User: I'm looking at a 63-residue minibinder against the DNA repair protein RadC from Thermodesulfobacteriota, possibly just one domain of it.
Target sequence: MGGARGQDPGQPLKAHPGTGHRQRLREKFLDHGLGKFTDEEVLELLLTLATPRRDCKQQARALLKALGSLRGVLEAAPKLLGAVPGVGPKNILGLKLVPAVARRYLEDRLLTMGRLGDGPELADYLLFSMAPLTQEVFRVFLLDAQRRVRATEDLFSGTLDQAVVYPREVVARALAAGAAALICAHNHPGGESTPSAADRDITRQLYHACRGVSLELVDHLVVGREGIYSFAQTGELKAWAVERQSWNI
Starting binder sequence: SPLFFIYEGDPNDPDAEEKALKAFKEYLKEKGGSEEDLKELEANPDKYMVKHKNVYLFFFSIR

Structure prediction before any mutation:
Amino acid sequence: MGGARGQDPGQPLKAHPGTGHRQRLREKFLDHGLGKFTDEEVLELLLTLATPRRDCKQQARALLKALGSLRGVLEAAPKLLGAVPGVGPKNILGLKLVPAVARRYLEDRLLTMGRLGDGPELADYLLFSMAPLTQEVFRVFLLDAQRRVRATEDLFSGTLDQAVVYPREVVARALAAGAAALICAHNHPGGESTPSAADRDITRQLYHACRGVSLELVDHLVVGREGIYSFAQTGELKAWAVERQSWNI
Amino acid sequence: SPLFFIYEGDPNDPDAEEKALKAFKEYLKEKGGSEEDLKELEANPDKYMVKHKNVYLFFFSIR
């Protein structure tokens, strides 16, 4: 690996033909982040991390052609990634690690940010981590009295495409954890965020159950492919707040 | 058919849980619960109940 090659003695040393390009990509990222990168350049940089001695330009192009976008590549199952010529196990690991680390980062931000307010942090996490799921998942966020997120838990998941939610288990789990409040979220794999009649009935039961034990149901969020429905923002929680216990259905 | 029921007991009543279960049994009958449903509730009350302080929540599905 040492020494100058293929050059007259008076010229600067030249490395392997692809070395300058990979170095320029690395420097571009370190100086400016990814904002000036094309999707192909982002993928090329990622692939180079796992296979640093190889030119990854052709694999980056092939991935985009096969999977349509940077998002499509990062969301693709390992089997689909492996079907792309020149994309091996190390590259698949590197590509799948990106969204996995991003999910952990977004979760850690929720758990360390202090009081959960009206900012985008919860919605970003939900859209990132739940919208792509192919099965229905029911997730709870356990909050303390200052509305800090203390835990996130997936309580129910479907075996086909819809989870069965047991309101007793939601309330029991929240009480066992010493929560003062909770937020619930579930995804619709079909992509629409509009709640079903069953979703509404369960949310109403949860609202009144929480109210009965001095636990606050802050919201229930239904996560579609590109958007989120909020029972709190639609005014449904406020409407239930004026109901009497004679609504025990 | 899901049922939900809240019973708030007297904090000083040592029989509050027994009274809560009795009240929910009567509610279950009123809503069409079968003898099999009542036997299931009596055999496994903790499966269908959450207690917090003096409040008893009941969740039950009629077949």
């Amino acid at each position: 690996m040492g020494g100058a090659r293929g050059q007259d003695p008076g010229q600067p040393l030249k490395a392997h033909p692809g070395t300058g390009h990979r170095q320029r990509l690395r420097e571009k990222f370190l100086d400016h982040g990814l904002g000036k990168f094309t999707d192909e350049e982002v993928l090329e940089l990622l692939l180079t991390l796992a296979t640093p001695r190889r030119d990854c330009k052709q694999q980056a192009r092939a991935l985009l052609k096969a999977l349509g976008s940077l998002r499509g590549v990062l969301e693709a199952a390992p089997k689909l990634l492996g079907a792309v010529p020149g994309v091996g196990p190390k590259n698949i690991l590197g590509l799948k690690l990106v969204p996995a680390v991003a999910r952990r980062y977004l979760e850690d931000r929720l758990l360390t940010m202090g009081r959960l307010g009206d900012g985008p942090e919860l919605a970003d996490y939900l859209l990132f981590s739940m919208a792509p799921l192919t099965q229905e998942v029911f997730r709870v966020f356990l909050l303390d009295a200052q509305r800090r997120v203390r835990a996130t838990e997936d309580l129910f998941s479907g075996t086909l495409d819809q989870a069965v939610v047991y309101p007793r288990e939601v309330v029991a789990r929240a009480l066992a954890a010493g929560a003062a409040a909770l937020i619930c979220a579930h995804n619709h794999p079909g992509g629409e965020s509009t709640p079903s009649a069953a979703d509404r009935d369960i949310t109403r039961q949860l609202y009144h159950a929480c109210r009965g034990v001095s636990l606050e149901l802050v919201d229930h969020l239904v996560v579609g492919r590109e958007g989120i429905y909020s029972f709190a923002q639609t005014g449904e929680l406020k409407a239930w707040a004026v109901e009497r216990q004679s609504w025990n259905i | 058919s899901p049922l939900f029921f809240i019973y708030e007991g007297d904090p000083n009543d040592p029989d509050a849980e027994e009274k809560a279960l009795k009240a929910f049994k009567e509610y279950l009958k009123e809503k069409g619960g079968s003898e099999e449903d009542l036997k299931e509730l009596e055999a496994n009350p903790d499966k269908y109940m959450v207690k917090h302080k003096n409040v008893y929540l009941f969740f039950f599905s009629i077949r």
How does it sit?

Model: First, a caution: every structure and binding effect we discuss is computed from predicted structures, not measured. In the model, the binder's three strands face target helices, near a loop at target Ser246 to Asn248. On strand 1, Phe4 packs against target Gln205, His208 and Ala209. On strand 3, Phe59 covers Pro167, Arg168 and Ala209, Leu57 meets Ala209 and Val213, and Val55 meets Val213. On strand 2, Val50 lies on Arg168 and Ala172, and His52 on Leu175 and Val213. The backbones of binder Asp46, Lys47 and Met49 hydrogen-bond to Arg168.

User: Take Leu3→Thr on strand 1 with Tyr27→Trp on helix 1. Neither old residue has a steady target contact. Statement: this pair would impair recognition of the target. True?

Model: Not true; recognition is predicted to improve, and this mutant becomes the current lead. Trp27 now packs on target Asn248, while Thr3 only grazes Gln205. The larger aromatic surface of Trp27 may help, but the two mutations aren't separated.

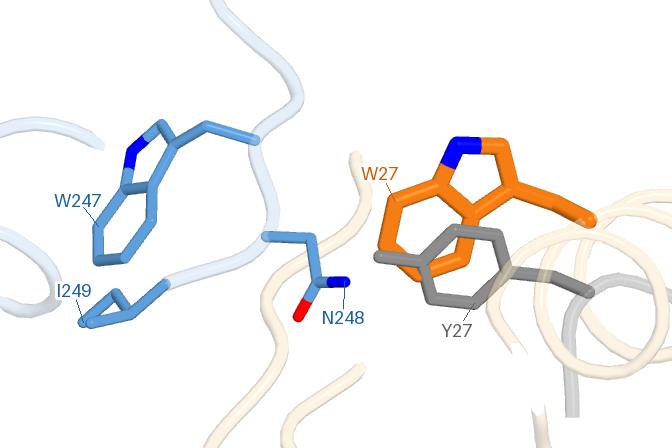
Close-up of Tyr27→Trp near target Trp247, Asn248 and Ile249, with the old side chain gray, the new one orange and the target's residues blue. Here and below, any dashes link polar atoms that lie close in one sampled model; the text goes by what most predictions agree on, which may be fewer bonds.

User: Next, Phe4→Met, Phe5→Tyr and Val50→Glu. Phe4 packs on target Gln205, His208, Ala209 and Trp247, Val50 on Arg168, and Phe5 on nothing steady. Does this make the binder stickier?

Model: No, far less sticky by prediction, so the lead stays. The model can't place this mutant with confidence, leaving no new contacts to read. Glu50 may contribute, since it puts a charge where a greasy side chain sat, but any of the three could be responsible.

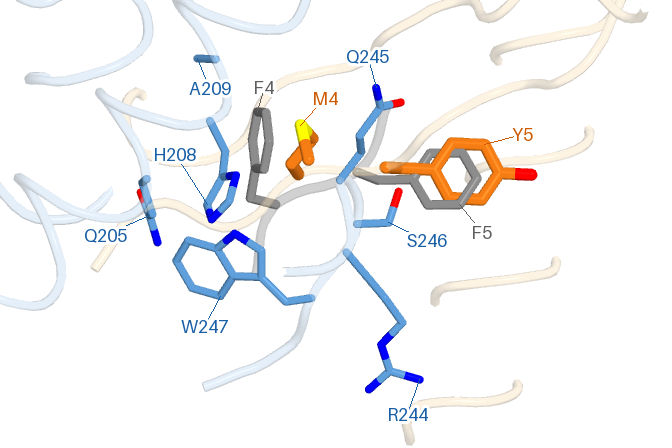
Close-up of Phe4→Met and Phe5→Tyr, laid onto the earlier design's pose, with target residues including Gln205, His208, Ala209 and Trp247.

User: What about Phe4→Tyr, Leu57→Glu and Phe59→Leu? Phe4 has the contacts just described, Leu57 packs on target Ala209 and Val213, and Phe59 on Pro167, Arg168 and Ala209. Is this variant likely to gain or lose affinity?

Model: It's likely to lose a great deal of predicted affinity, and the lead is kept. Again the binding pose is too uncertain to interpret. Glu57 would set a charge against the greasy Ala209 and Val213, a plausible problem, though the bundle hides each mutation's share.

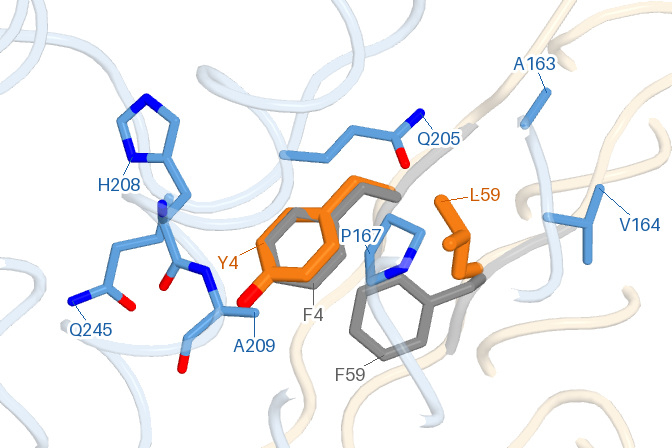
Close-up of Phe4→Tyr and Phe59→Leu, laid onto the earlier design's pose, with target residues including Pro167, Gln205, His208 and Ala209.

User: Now Pro2→Asn, Asp46→Pro and Phe59→His. Pro2 lightly touches target Ala163, Gln205 and Ile249, Asp46 offers its backbone hydrogen bond to Arg168, and Phe59 packs as before. Is that likely to be harmful?

Model: Yes, the prediction is severe harm, and the lead doesn't change. No trustworthy docking emerges. His59 is smaller and more polar than Phe, which may weaken the greasy packing, but the other two mutations could matter as well.

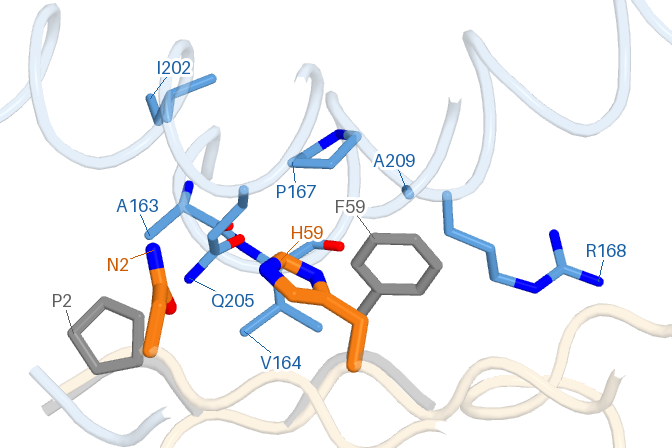
Close-up of Phe59→His and Pro2→Asn, laid onto the earlier design's pose, with target residues including Ala163, Pro167, Arg168 and Gln205.

User: Imagine the lead changed only by Phe4→Ile, Phe5→Tyr and Ile6→Leu. Phe4 spans target Gln205, His208, Ala209 and Trp247, Phe5 has no steady contact, and Ile6 brushes His208 and Gly212. How would affinity compare?

Model: Comparable, as predicted, so the lead is retained. Ile4 keeps Ala209 and Trp247, and Leu6 packs on Gly212. Thr3 gains a backbone hydrogen bond to Gln205 and Phe59 reaches Val171, while Val55 loses Val213. Greasy residues still fill positions 4 and 6, which may be why gains and losses roughly balance.

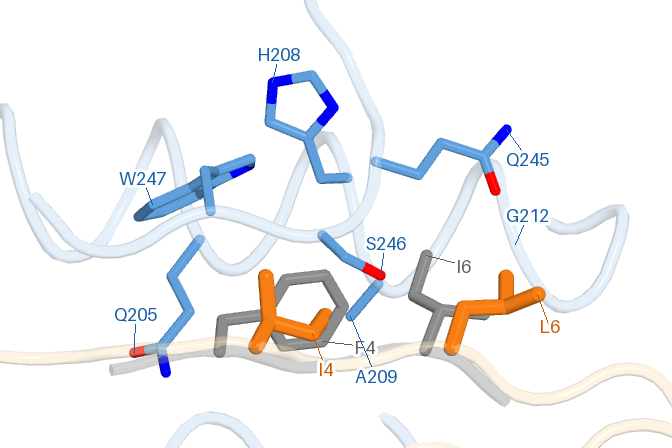
Close-up of Phe4→Ile and Ile6→Leu, with target residues including His208, Ala209, Gly212 and Trp247.

User: Consider Ser1→Asn, Ile6→Val and Tyr48→Arg. Ser1 touches nothing steadily, Ile6 brushes target His208 and Gly212, and Tyr48, in the loop before strand 2, grazes Arg168. Is this a stronger binder?

Model: No, it's predicted to be a much weaker one, and the lead holds. Its modelled pose is unreliable. Arg48 brings a positive charge near the target's own Arg168, which may repel it, but the trial doesn't isolate that effect.

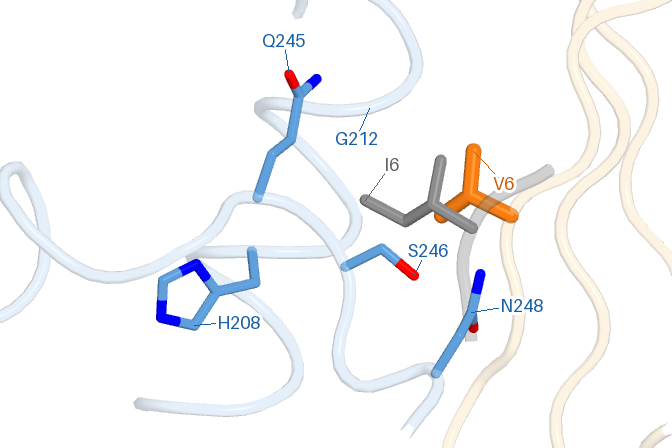
Close-up of Ile6→Val, with target residues including His208, Gly212 and Asn248.

User: Ile6→Leu returns, now with His52→Leu. Ile6 makes its light contacts, and His52 packs on target Leu175 and Val213. Statement: this mutant would impair recognition. True?

Model: True, recognition is predicted to be badly impaired, so the lead survives. The model loses confidence in the complex. Leu6 was tolerated in an earlier mixture, so suspicion falls on position 52, where a polar ring is lost. The contacts alone don't explain why Leu would fail there.

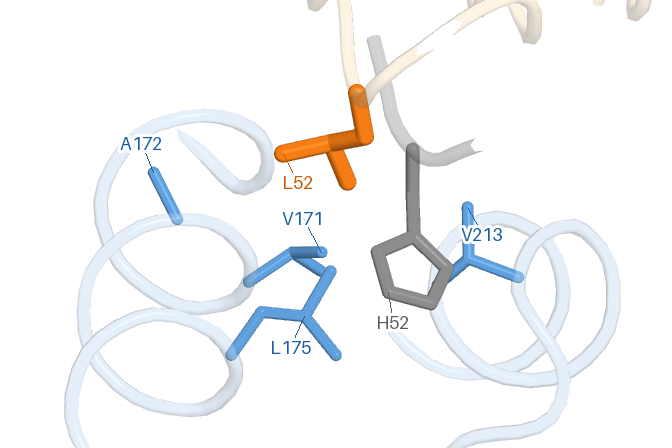
Close-up of His52→Leu beside target Val171, Ala172, Leu175 and Val213.

User: Try Thr3→Arg, Lys47→Trp and Tyr48→Trp. Thr3 grazes target Gln205, Lys47 has its backbone hydrogen bond to Arg168, and Tyr48 grazes Arg168. Stickier?

Model: No, much less sticky in the prediction, and the lead stands. Arg3 still only skims Gln205, and both tryptophans merely graze Arg168. Phe59 gains Val171 as Val55 loses Val213. The missing backbone bond at position 47 is a possible cause, though not a proven one.

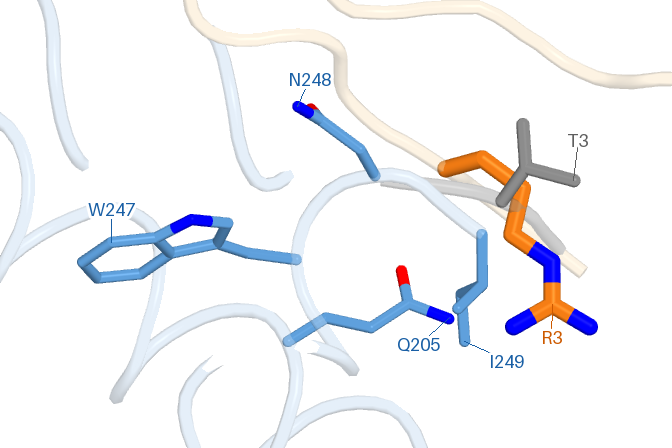
Close-up of Thr3→Arg, with target Gln205, Trp247, Asn248 and Ile249.

User: Then Phe4→Val, Glu40→Asp and Ser61→Thr. Phe4 packs on target Gln205, His208, Ala209 and Trp247, Glu40 on helix 2 touches nothing steadily, and Ser61 grazes Val164. Gain or lose affinity?

Model: Likely to gain, by prediction, and this mutant is the new current lead. Val4 keeps Gln205, His208 and Ala209 but releases Trp247. Pro2 now packs on Asp201, Thr3 forms a backbone hydrogen bond to Gln205, and Phe59 adds Val171. A smaller greasy side chain seems to suit position 4, though credit is shared.

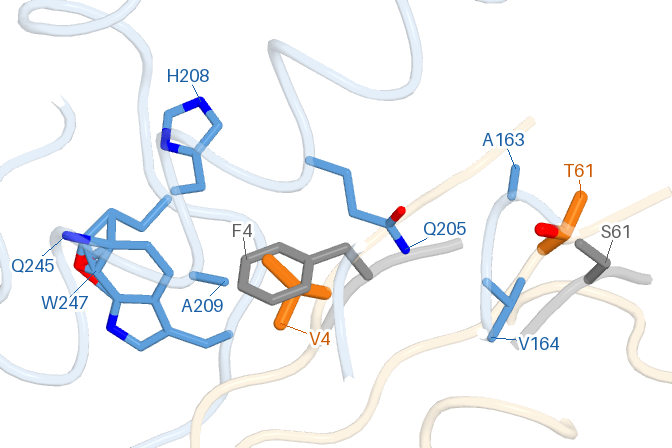
Close-up of Phe4→Val and Ser61→Thr, with target residues including Val164, Gln205, His208 and Ala209.

User: Now Trp27→Thr and Met49→Trp. In this lead Trp27 has no steady contact, and Met49 makes a backbone hydrogen bond to target Arg168. Likely harmful?

Model: Yes, binding is predicted to be worse, so the lead remains. Thr27 packs on Ile249, and Phe5 trades Asn248 for Ile249. Trp49 only skims Arg168, and losing that backbone bond may be the cost, but the mutations aren't separated.

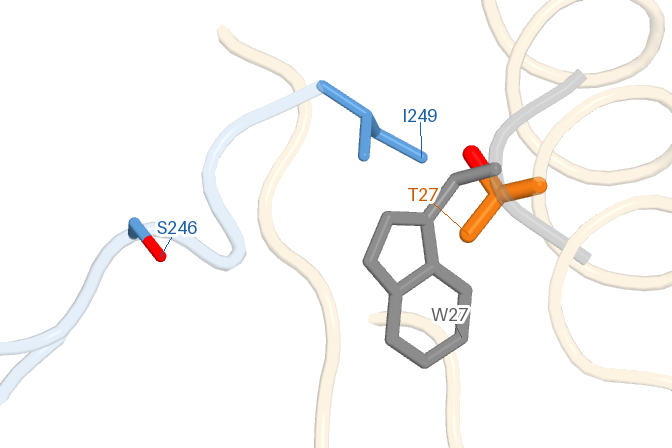
Close-up of Trp27→Thr, with target Ser246 and Ile249.

User: Imagine the lead differing only by Glu8→Asp and Phe59→Leu. Glu8 packs on target Ile249, and Phe59 now covers Pro167, Arg168, Val171, Gln205 and Ala209. How does affinity compare?

Model: Far lower than the lead's, in the prediction, and the lead is unchanged. No dependable interface forms. Asp8 keeps the charge, so Leu59 looks the likelier culprit: it is smaller and lacks the aromatic ring.

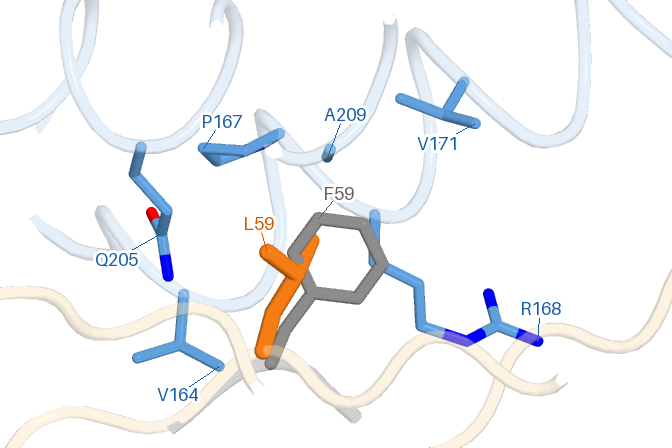
Close-up of Phe59→Leu, laid onto the earlier design's pose, with target residues including Pro167, Arg168, Val171 and Ala209.

User: Is the Asp46→Ile, Met49→Tyr mutant a stronger binder? Both old residues use their backbones to hydrogen-bond target Arg168.

Model: No, a far weaker one is predicted, and the lead persists. Yet both backbone bonds remain, so the contacts don't explain the drop. Perhaps losing Asp46's negative charge near the positive Arg168 matters.

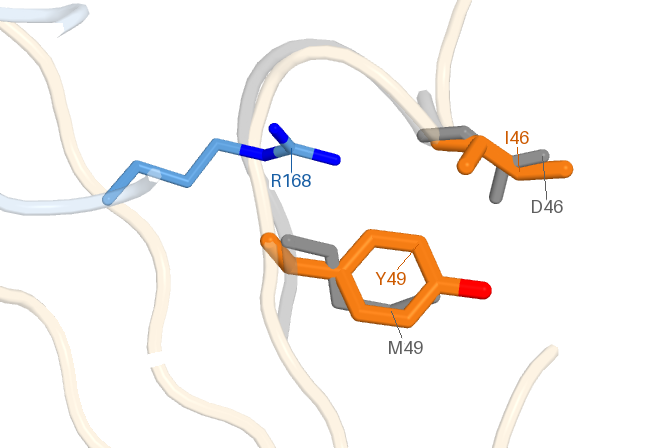
Close-up of Asp46→Ile and Met49→Tyr beside target Arg168.

User: Same two positions, different chemistry: Asp46→Glu and Met49→Lys, plus Phe60→Trp. The first two hold those backbone bonds, and Phe60 grazes target Val164 and Gln205. Statement: recognition would be impaired. True?

Model: Not true; recognition is predicted to hold steady, so the lead isn't replaced. Both backbone bonds persist and Trp60 still brushes Gln205. Tyr7 packs on Asn248, and Glu8 adds a backbone hydrogen bond there. Glu46 preserves the negative charge, which may help this mixture hold.

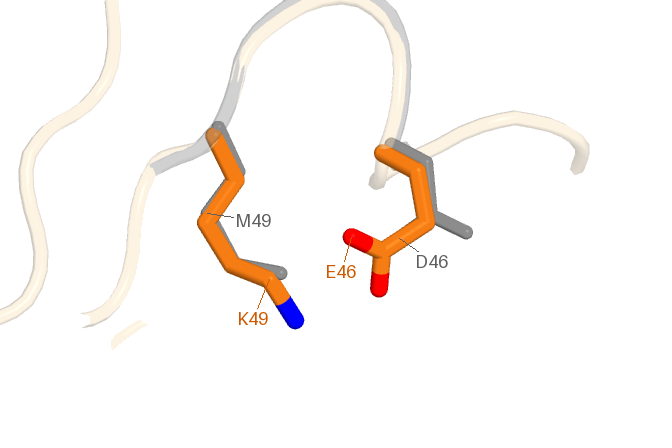
Close-up of Asp46→Glu and Met49→Lys, where no target residue is close enough to be drawn.

User: Would Val50→Tyr, Val55→Met and Phe59→Glu make it stickier? Val50 packs on target Arg168 and Ala172, Val55 on Val213, and Phe59 on its broad five-residue patch.

Model: No, the prediction is far less sticky, and the lead stays in place. The model finds no pose it trusts. Glu59 replaces a large greasy ring with a charge, a likely source of trouble, though three contact positions change together.

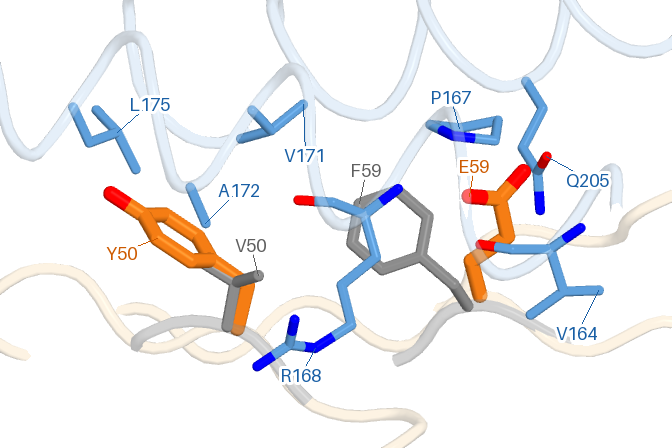
Close-up of Phe59→Glu and Val50→Tyr, laid onto the earlier design's pose, with target residues including Pro167, Arg168, Val171 and Ala172.

User: Assess Pro45→Val, Asp46→Glu and Phe60→Trp. Pro45 has no steady contact, Asp46 has its backbone bond to target Arg168, and Phe60 grazes Val164 and Gln205. Gain or lose?

Model: Likely to gain affinity, by prediction, and this mutant takes over as the current lead. Glu46 keeps the backbone bond, Trp60 still grazes Gln205, and Val45 touches nothing steadily. Phe5 even loses Asn248, so the contacts don't account for the gain. Glu46 and Trp60 also appeared in the steady mixture with Lys49, which leaves Val45's contribution open.

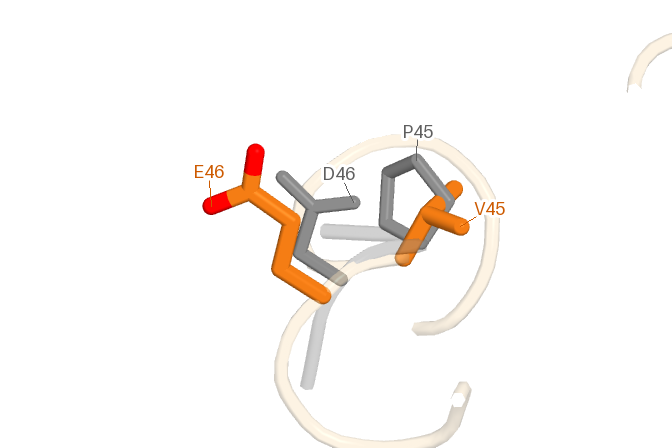
Close-up of Asp46→Glu and Pro45→Val, where no target residue is close enough to be drawn.

User: Is Tyr7→Glu, Val55→Leu and Phe59→Leu likely to be harmful? Tyr7 packs on target Asn248, Val55 on Val213, and Phe59 on its five-residue patch.

Model: Yes, very harmful in the prediction, so the lead is kept. The modelled complex falls apart into uncertainty. Leu59 again gives up aromatic bulk, a reasonable suspect, but Glu7 and Leu55 may contribute.

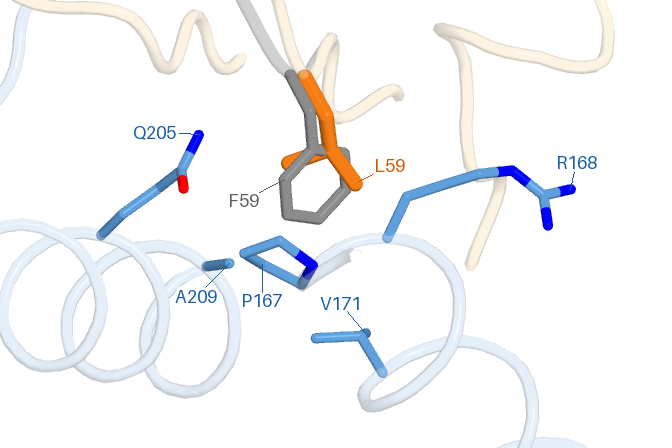
Close-up of Phe59→Leu, laid onto the earlier design's pose, with target Pro167, Arg168, Val171, Gln205 and Ala209.

User: Imagine the lead with only Thr3→Leu, Met49→Glu and Phe59→Ile. Thr3 and Met49 use backbone hydrogen bonds, to target Gln205 and Arg168 respectively, and Phe59 packs on its usual patch. How does affinity compare?

Model: Much lower, as predicted, and the lead is not displaced. No pose is confident enough to show which contacts survive. Ile59 is greasy but smaller and not aromatic, which may be why it can't stand in for Phe; the other mutations cloud the verdict.

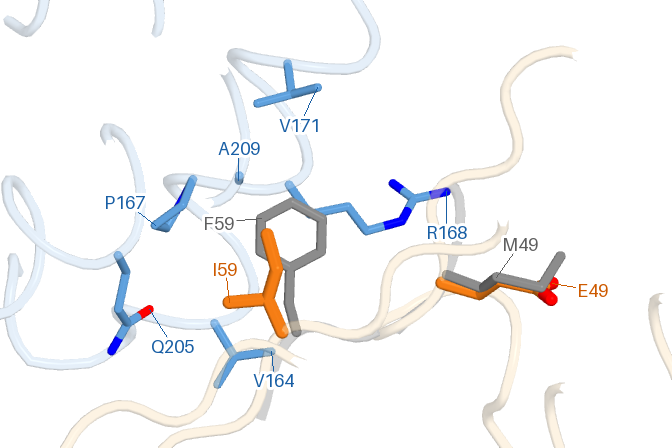
Close-up of Phe59→Ile and Met49→Glu, with target residues including Pro167, Arg168, Val171 and Gln205.

User: So which design finishes best, and what does this target want?

Model: The best is the mutant that brought in Val45, Glu46 and Trp60, on top of Thr3, Val4, Trp27, Asp40 and Thr61. It is predicted to bind far better than the starting design.
Final binder sequence: SPTVFIYEGDPNDPDAEEKALKAFKEWLKEKGGSEEDLKDLEANVEKYMVKHKNVYLFFWTIR

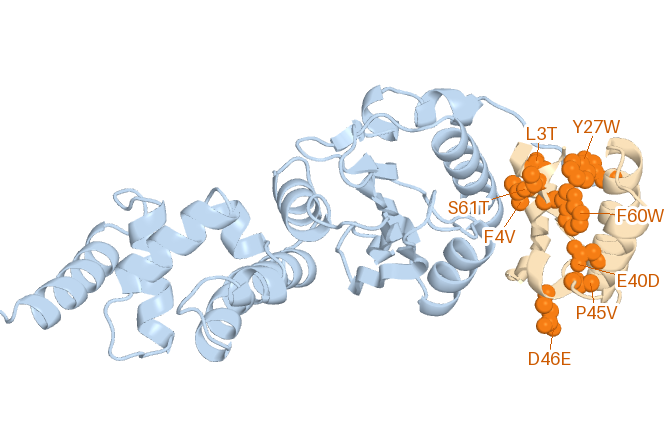
The whole final complex, target pale blue and binder pale orange, with side chains that differ from the start shown as orange spheres.

Model: The predictions favor keeping Phe59, a large greasy aromatic over target Pro167, Arg168, Val171, Gln205 and Ala209. Leu, Ile, His and Glu all accompany steep losses there, though always alongside other mutations. Position 4 favors a compact greasy residue: Val appears in a gain and Ile holds steady, while Met and Tyr appear only in failures. Leu57, Val55 and Val50 are best left greasy, facing Ala209, Val213 and Arg168, and His52 is best left alone; these lessons also come from mixtures.

Near Arg168, keep the backbone hydrogen bonds from positions 46 and 49, and a negative side chain at 46. Bonds alone aren't enough, as the Ile46 and Tyr49 mutant shows. Thr3 suits the edge by Gln205, where its backbone bonds. Above all, avoid placing charge in the greasy center or trimming Phe59.